Student: The target is TATA-box-binding protein from a TACK group archaeon. Where does our nanobody sit on it?

Tutor: Against a face of beta strands and their adjoining loops. All structures and binding effects here are model predictions, and experiments might show otherwise.

Student: The target sequence is: MMLGELAIKIENVVASGALKNKIDLNAVIKMFPEAEYRPKKFPGVILRVKQPTATFLIFCSGKIVCVGAGSEREAETALRKLIRRLEDGGVLIAGEPDIQIKNVVASANLGGSVDLLRLYESTREMRGRVMYEPDQFPGLIYRMERPRAVLLIYSNGRLVCVGARREKDVHDAILKIHHELETKKLIYRG

The starting nanobody is: EVQLVESGGGTVQPGGSLRLSCEVSGTDFRPILDGWDRQAPGKQRELVATISSRSKTTYADSVKGRFAISRDKDKNTVYLEMNNLKPEDTAVYYCDVLYFSKKSKLPNRSWGQGTQVTVSS

In silico complex, binder last:
């Protein structure tokens, strides 16, 4: 197996930070005039930053969500930087914030076309976990338990992995499905 | 990106009913598969129900016949009607949506923060 041929790319990482205290969103808007707050449409403050590029969703409960980061490290760094800026601007930070990676989205290429109908038929025992309704969505939806992730498999060999909590789990999930497809001879390279 | 807010949880006695709502906010997305998961204390998260874009539903065996999933496309809201609730239904319930992002041109998945359901006498 040539792992580099899978062309795995991390497309998006979502992380959250939970403060022990509530956040005054009006204070956040004053600190960041560029922030958007439209509570009729969305209950949090939306703040876009550039270095590194990310979007923060800030809730009065003390929850902060970072979306659009390119890696776990970038997401964690962006969250810690924002929390420090909030603290510097007068927001009380009680204890260590609880930072968790919530979602990692990645894409990959299997290096050949995939017979999705045969894959679906070979996974009948996984009812509710494997779905293929091509008239509604062209990919096969594969809910993997170990590691926990959802794989979207397209007949042209494109693969999207969503819902993993770690970059390692993305790699493990993609390698696992690749091995299953190879073992079942479902990838056609000719 | 797409954000989810669950509501409708609470405490009920066995045999009671609850309706959970999941309001999906965001623009420029197309739903692929909506659903509800739950996680009881000390247990792994489990799939409860799904509804496809063609309104085809699936249910975990433990809730079949008691729970009903539905969707209001106009309000971008997913519902879970829970009837004849049992103590083993006690869990945090998460709205779980798989969608296509028109902005990123990629599939994506989002969960909400969860809403607590407690069934106790």
């Amino acid at each position: 197996m040539m792992l580099g041929e899978l062309a795995i790319k991390i497309e998006n990482v979502v992380a959250s930070g939970a403060l022990k205290n509530k956040i005054d969103l009006n204070a956040v808007i004053k600190m960041f005039p560029e922030a958007e707050y439209r509570p009729k449409k969305f209950p949090g403050v939306i703040l876009r930053v550039k270095q590194p590029t990310a979007t923060f969703l800030i809730f009065c409960s003390g929850k902060i969500v970072c979306v659009g980061a390119g890696s776990e490290r970038e997401a964690e760094t962006a969250l810690r930087k924002l929390i420090r800026r909030l603290e510097d601007g007068g927001v009380l930070i009680a204890g260590e914030p609880d930072i968790q990676i919530k979602n990692v989205v990645a894409s990959a290429n299997l290096g050949g076309s995939v017979d999705l109908l045969r894959l679906y038929e070979s996974t009948r025992e996984m009812r509710g976990r494997v779905m293929y309704e091509p008239d509604q969505f062209p990919g096969l939806i594969y809910r993997m338990e170990r590691p926990r992730a959802v794989l979207l498999i397209y007949s042209n060999g494109r693969l999207v992995c969503v819902g993993a909590r770690r970059e390692k789990d993305v790699h493990d999930a993609i390698l696992k499905i690749h091995h299953e497809l190879e073992t079942k001879k479902l990838i056609y390279r000719g | 990106e797409v954000q989810l807010v669950e509501s409708g949880g609470g405490t009920v006695q066995p045999g009671g009913s609850l309706r959970l709502s999941c309001e999906v906010s965001g623009t420029d997305f197309r739903p692929i598969l909506d659903g509800w998961d739950r996680q009881a204390p000390g247990k792994q998260r489990e799939l409860v129900a799904t509804i496809s874009s063609r309104s085809k539903t699936t249910y975990a065996d433990s809730v079949k016949g008691r729970f009903a999933i539905s969707r209001d496309k106009d309000k971008n809201t997913v519902y879970l009607e829970m009837n004849n609730l049992k103590p083993e239904d006690t869990a945090v319930y998460y709205c779980d949506v798989l969608y296509f992002s028109k902005k990123s041109k990629l599939p994506n998945r989002s969960w909400g923060q969860g809403t607590q359901v407690t069934v106790s006498s």

Numbering runs sequentially along each chain, not by an antibody scheme. The first trial is R30→K in CDR1, where the arginine has no lasting contact with the target. What does it do to the strength of the complex?

Tutor: Nothing notable is predicted. Lysine finds no lasting partner either and keeps the same charge, which probably explains it. The starting sequence remains the working design.

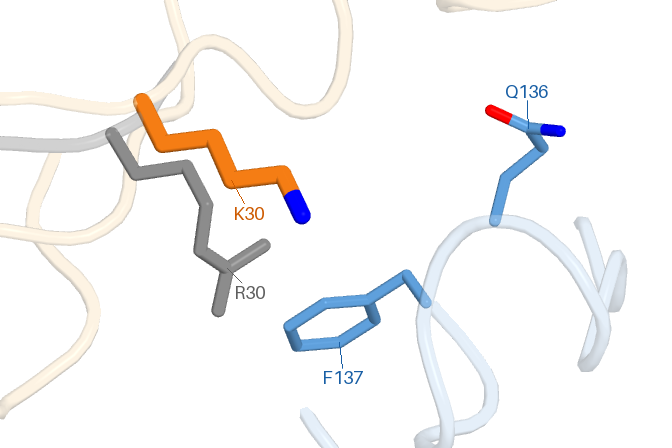
R30→K near target Q136 and F137, with the old side chain gray, the new one orange and target residues blue. Only one of the repeated predictions is pictured each time, with dashes for its possible hydrogen bonds; the text counts only contacts that most of the models share.

Student: Next is L33→Q + S53→P. In CDR1, L33 rests on target M131; in CDR2, S53 hydrogen-bonds to target Q136. How would you characterise the effect on binding?

Tutor: Favourable: predicted binding improves, and both changes enter the working design. Q33 hydrogen-bonds to target R143, while P53 only grazes Q136. Giving that arginine a polar partner may help, as may stiffening CDR2 with proline, but neither change can be credited alone.

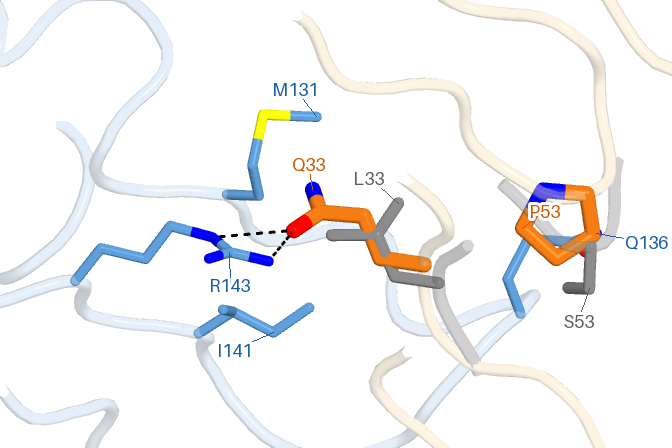
L33→Q + S53→P, with target M131, Q136, I141 and R143.

Student: In CDR3, D96 forms a salt bridge with target R143. Binder R109 lies against target V150, V162 and G163, makes a backbone hydrogen bond to N103, and sits near the positive R143 and R148. Does D96→Y + R109→Y outperform the working design?

Tutor: No, they are predicted to perform alike, so the pair is dropped. Y96 hardly reaches target R143, but Y109 hydrogen-bonds to it and binder D37 forms a salt bridge with it. Binder Q33 and R45 lose hydrogen bonds. Gains and losses may cancel.

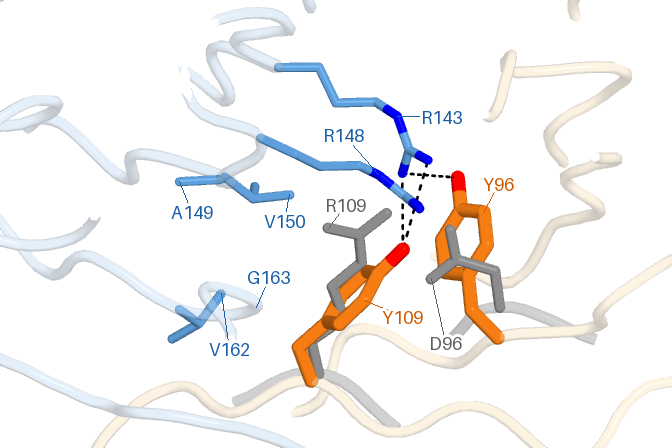
D96→Y + R109→Y, with target R143, R148, V150 and V162.

Student: Binder L98 nestles against target I141, V150 and L152, and binder N108 hydrogen-bonds to target N103. What does L98→P + N108→D do to the complex?

Tutor: It weakens it greatly in the prediction, and is discarded. The nanobody can no longer be placed reliably, so there are no new contacts to read. Proline might cost hydrophobic packing and distort the backbone, and aspartate might suit N103 poorly, but their effects cannot be separated.

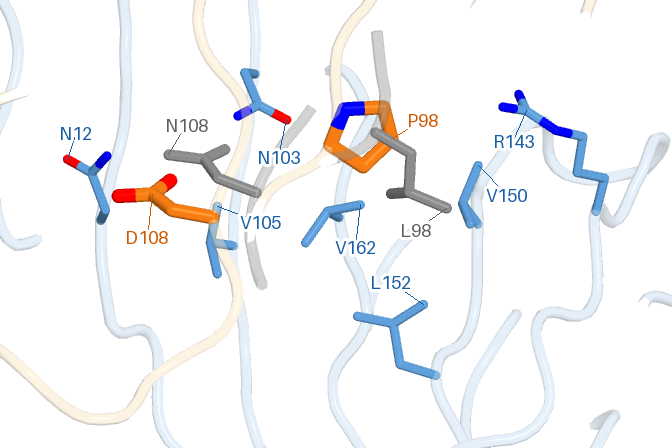
L98→P + N108→D, with target N103, V150 and L152.

Student: P107 in CDR3 sits on target L152 and V160. How does P107→A affect binding?

Tutor: Very unfavourably: computed binding suffers badly, and proline stays. Alanine still meets L152 but not V160. In this design, the ring may be needed to cover that hydrophobic patch or hold the loop's shape.

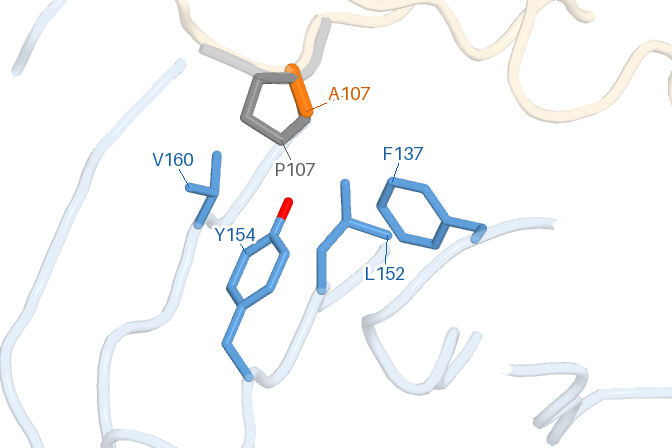
P107→A, with target F137, L152, Y154 and V160.

Student: Binder R109 still lies on target V150, V162 and G163, bonded through its backbone to N103 and close to R143 and R148. Does R109→I outperform the working design?

Tutor: Yes, by a large predicted margin, and it is carried forward. Isoleucine keeps only the V162 contact. Elsewhere, target E133 trades its salt bridge with binder K56 for a hydrogen bond with binder S52. The likely benefit is removing a positive charge from beside the target's arginines while offering valine a hydrophobic partner.

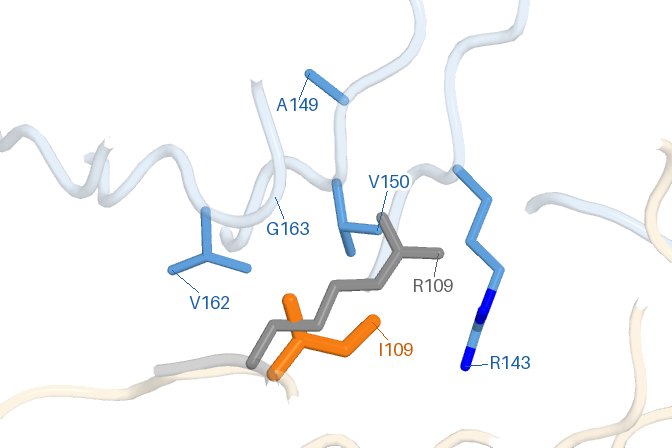
R109→I, with target R143, V150, V162 and G163.

Student: I32 in CDR1 leans on target F137. What does I32→S do to the strength of the complex?

Tutor: It is predicted to weaken it, so isoleucine stays. Serine loses F137 and merely brushes target I141, although binder Q33, S52 and P53 settle against target M131. A small polar group is probably a poor replacement for hydrocarbon against an aromatic ring.

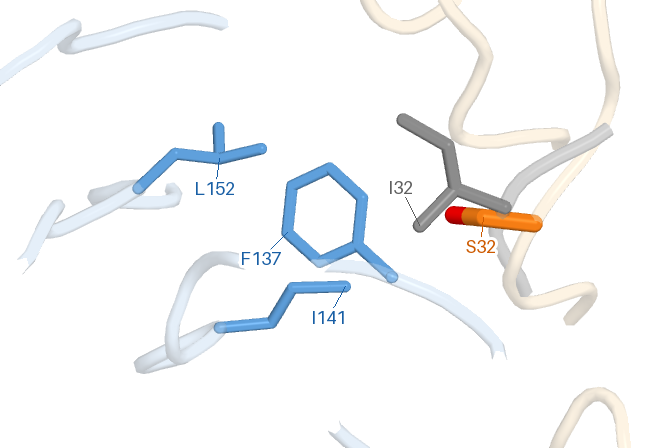
I32→S, with target F137, I141 and L152.

Student: P107→A comes up again, now with I109 in the binder. The proline still touches target L152 and V160. How would you characterise the effect?

Tutor: Neutral: modelled binding is essentially unaltered, and the change is not kept. Alanine again holds L152 alone, while binder Q33 and S52 gain contact with target M131, and binder T50 with target R143. Perhaps I109 makes the interface less dependent on proline. A change's cost can depend on the surrounding sequence.

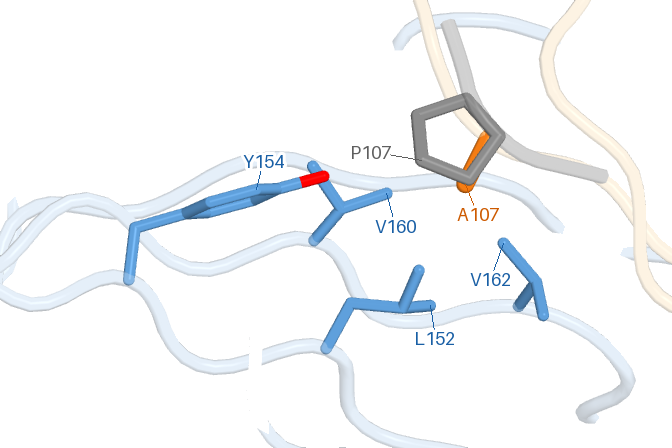
P107→A, with target L152, Y154, V160 and V162.

Student: Binder Q33 touches target I141 and hydrogen-bonds to R143. Does Q33→G outperform the working design?

Tutor: No, their predicted binding is alike, and Q33 stays. Glycine scarcely meets R143, but binder R30, Q44 and L47 gain hydrogen bonds to target Q136, R146 and E145, respectively. Either these compensate, or glutamine's bond contributes little.

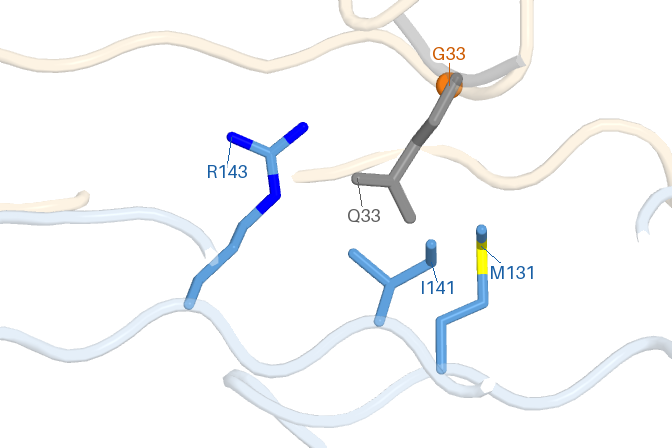
Q33→G, with target M131, I141 and R143.

Student: K105 in CDR3 has no persistent target contact. What does K105→E do to the complex?

Tutor: It weakens it in the model, so lysine stays. Glutamate has no persistent partner either, so the contacts do not explain this. A longer-range effect of reversing the charge is possible.

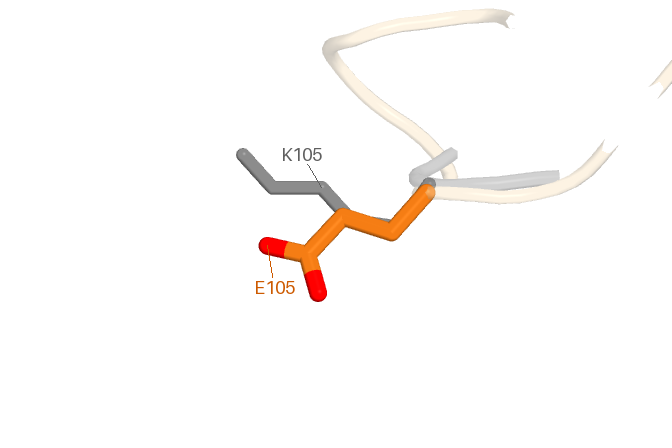
K105→E, with no target residue close enough to be drawn.

Student: Then comes P107→L, replacing the proline over target L152 and V160. Does it outperform the working design?

Tutor: No, it is predicted to underperform badly and is discarded. Leucine reaches target L152, V160 and also V162, but binder L98 loses its hold on L152. Since alanine is tolerated in this same design, the larger side chain may be crowding its neighbours. Touching more of the target need not mean fitting it better.

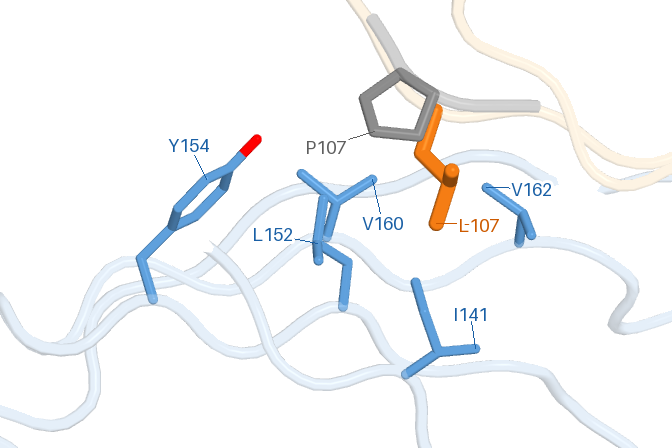
P107→L, with target L152, V160 and V162.

Student: Binder D96 has its salt bridge to target R143. Characterise the effect of D96→R.

Tutor: Unfavourable: predicted binding suffers, and aspartate stays. R96 puts a positive charge beside R143, and the nanobody shifts. Binder D37 picks up a salt bridge to R143, but binder Q33 loses its hydrogen bond there. Replacing attraction with repulsion is the likely cause.

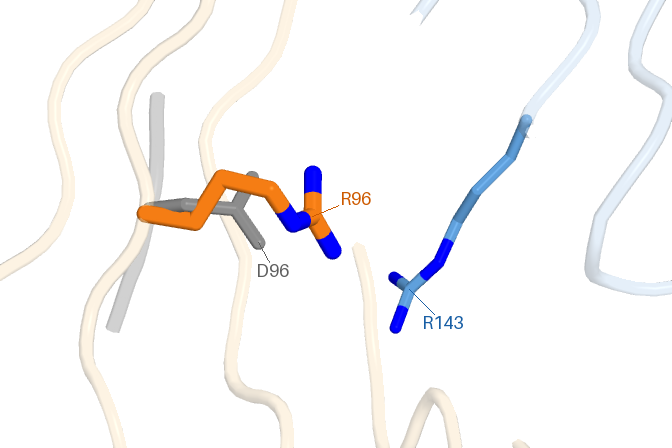
D96→R, with target R143.

Student: K56 in CDR2 hydrogen-bonds to target Y120 and lies along M131 and E133; binder N108 bonds to target N103. Does K56→R + N108→Y outperform the working design?

Tutor: No, its computed binding is far worse, and neither change is kept. R56 stays against E133 and forms a salt bridge with target D135. Y108 leaves N103 to hydrogen-bond with target N12 and rest on V105. Binder L98 loses target L152, and binder S52 its bond to E133. Bulky tyrosine may displace CDR3, but either change could be responsible.

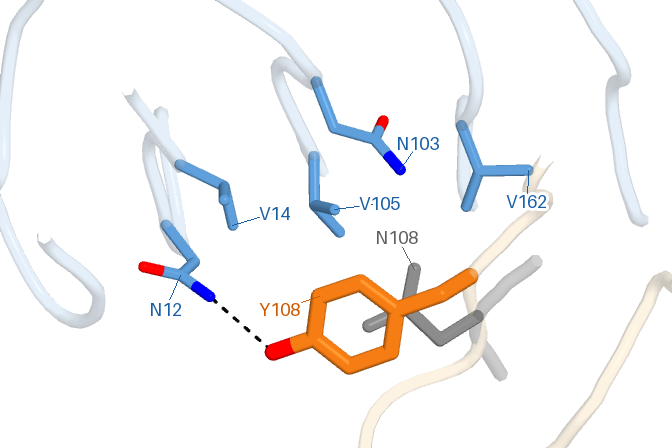
N108→Y, with target N12, N103 and V105.

Student: T58 in CDR2 touches target G128 and M131 and hydrogen-bonds to the G128 backbone. What does T58→G do to the complex?

Tutor: It is predicted to strengthen it, and joins the working design. Glycine only skims G128, but binder T50 now bonds to that backbone and contacts target R143, while binder Q33 moves from target I141 to M131. Removing a side chain may let this region seat more comfortably.

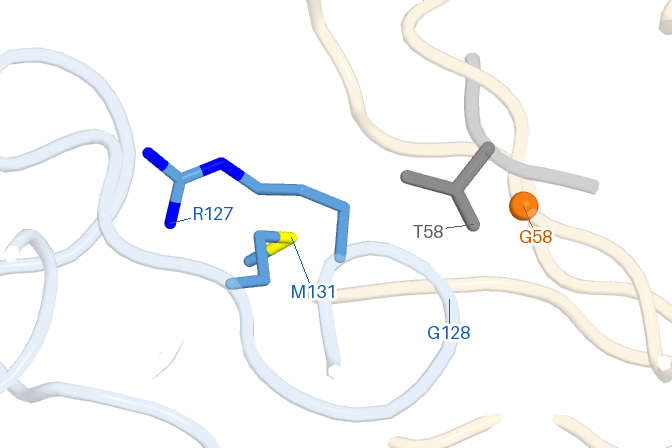
T58→G, with target R127, G128 and M131.

Student: D34 in CDR1 makes only glancing contact with target R143. How does D34→Y affect binding?

Tutor: Neutrally: expected binding is about the same, so D34 stays. Tyrosine is just as peripheral, which may explain the tolerance. Nearby contacts reshuffle, with binder K56 gaining packing and T50 losing its hydrogen bond.

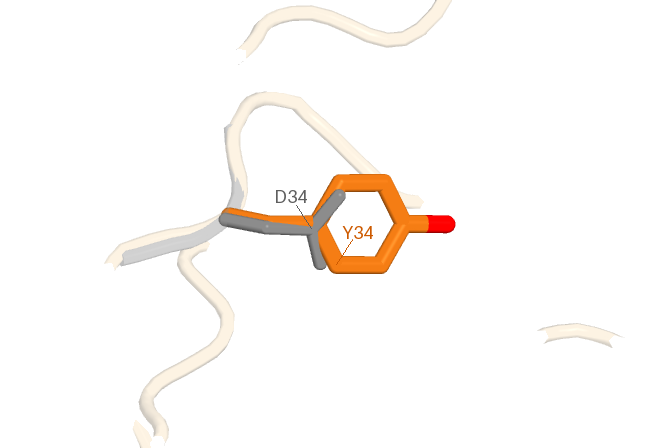
D34→Y, with no target residue near enough to be drawn.

Student: Does D96→W, replacing the aspartate paired with target R143, outperform the working design?

Tutor: No, it underperforms in the prediction and is dropped. Tryptophan lies against R143 without a salt bridge, and binder T50 loses its contacts with target G128 and R143. Aromatic packing apparently does not make up for the charge pair.

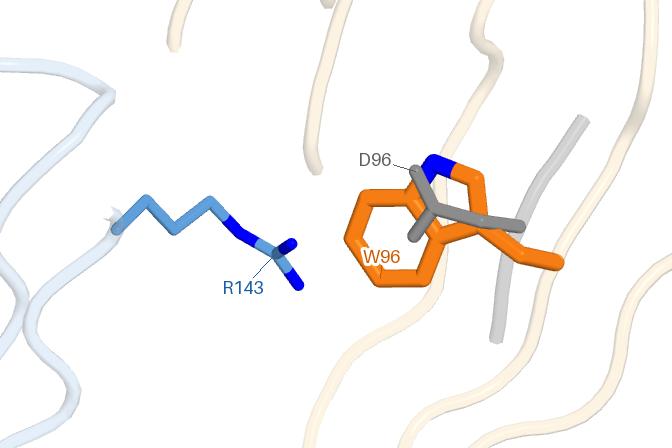
D96→W, with target R143.

Student: Binder Q33 now rests on target M131 and hydrogen-bonds to R143. What does Q33→D do to the complex?

Tutor: Nothing notable in the model, so glutamine stays. Aspartate keeps M131 and forms a salt bridge with R143, while binder I32 loses target I141. With binder D96 already paired to R143, another negative charge may add little.

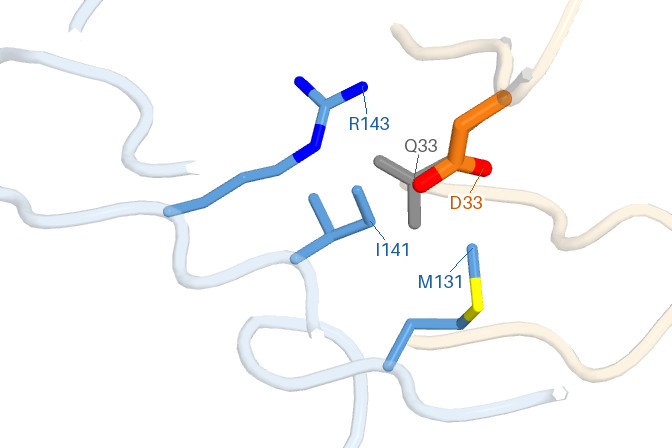
Q33→D, with target M131, I141 and R143.

Student: Which design is best overall?

Tutor: The one carrying L33→Q + S53→P + T58→G + R109→I. It is predicted to bind far better than the start, with a confidently modelled interface. Its sequence is: EVQLVESGGGTVQPGGSLRLSCEVSGTDFRPIQDGWDRQAPGKQRELVATISPRSKTGYADSVKGRFAISRDKDKNTVYLEMNNLKPEDTAVYYCDVLYFSKKSKLPNISWGQGTQVTVSS

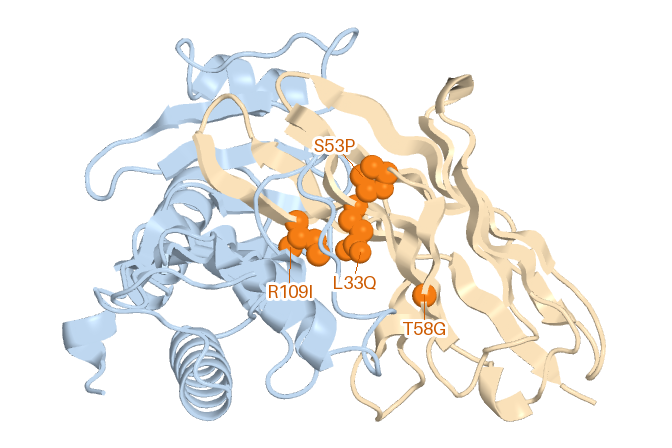
The final complex, with the target pale blue, the binder pale orange and side chains that differ from the start as orange spheres.

Student: So what does this target want from a binder?

Tutor: The predictions favour well-fitted hydrophobic side chains over its nonpolar face: binder I32 on target F137 and I141, L98 on target I141, V150 and L152, P107 on target L152 and V160, and I109 on target V162. Position 107 should stay compact, with proline more dependable than alanine.

Around that core, they favour binder D96 paired with target R143, and glycine at 58 beside the target's G128 loop. CDR2 supplies polar partners for target E133 and D135. Binder L98 and N108, the latter bonded to target N103, seem worth keeping, although each is changed only as part of a pair. Binder positions 30, 33 and 34 tolerate the single changes tried.

They argue against arginine at 96 or 109 near the target's own arginines, tryptophan at 96, leucine at 107, serine at 32 and glutamate at 105.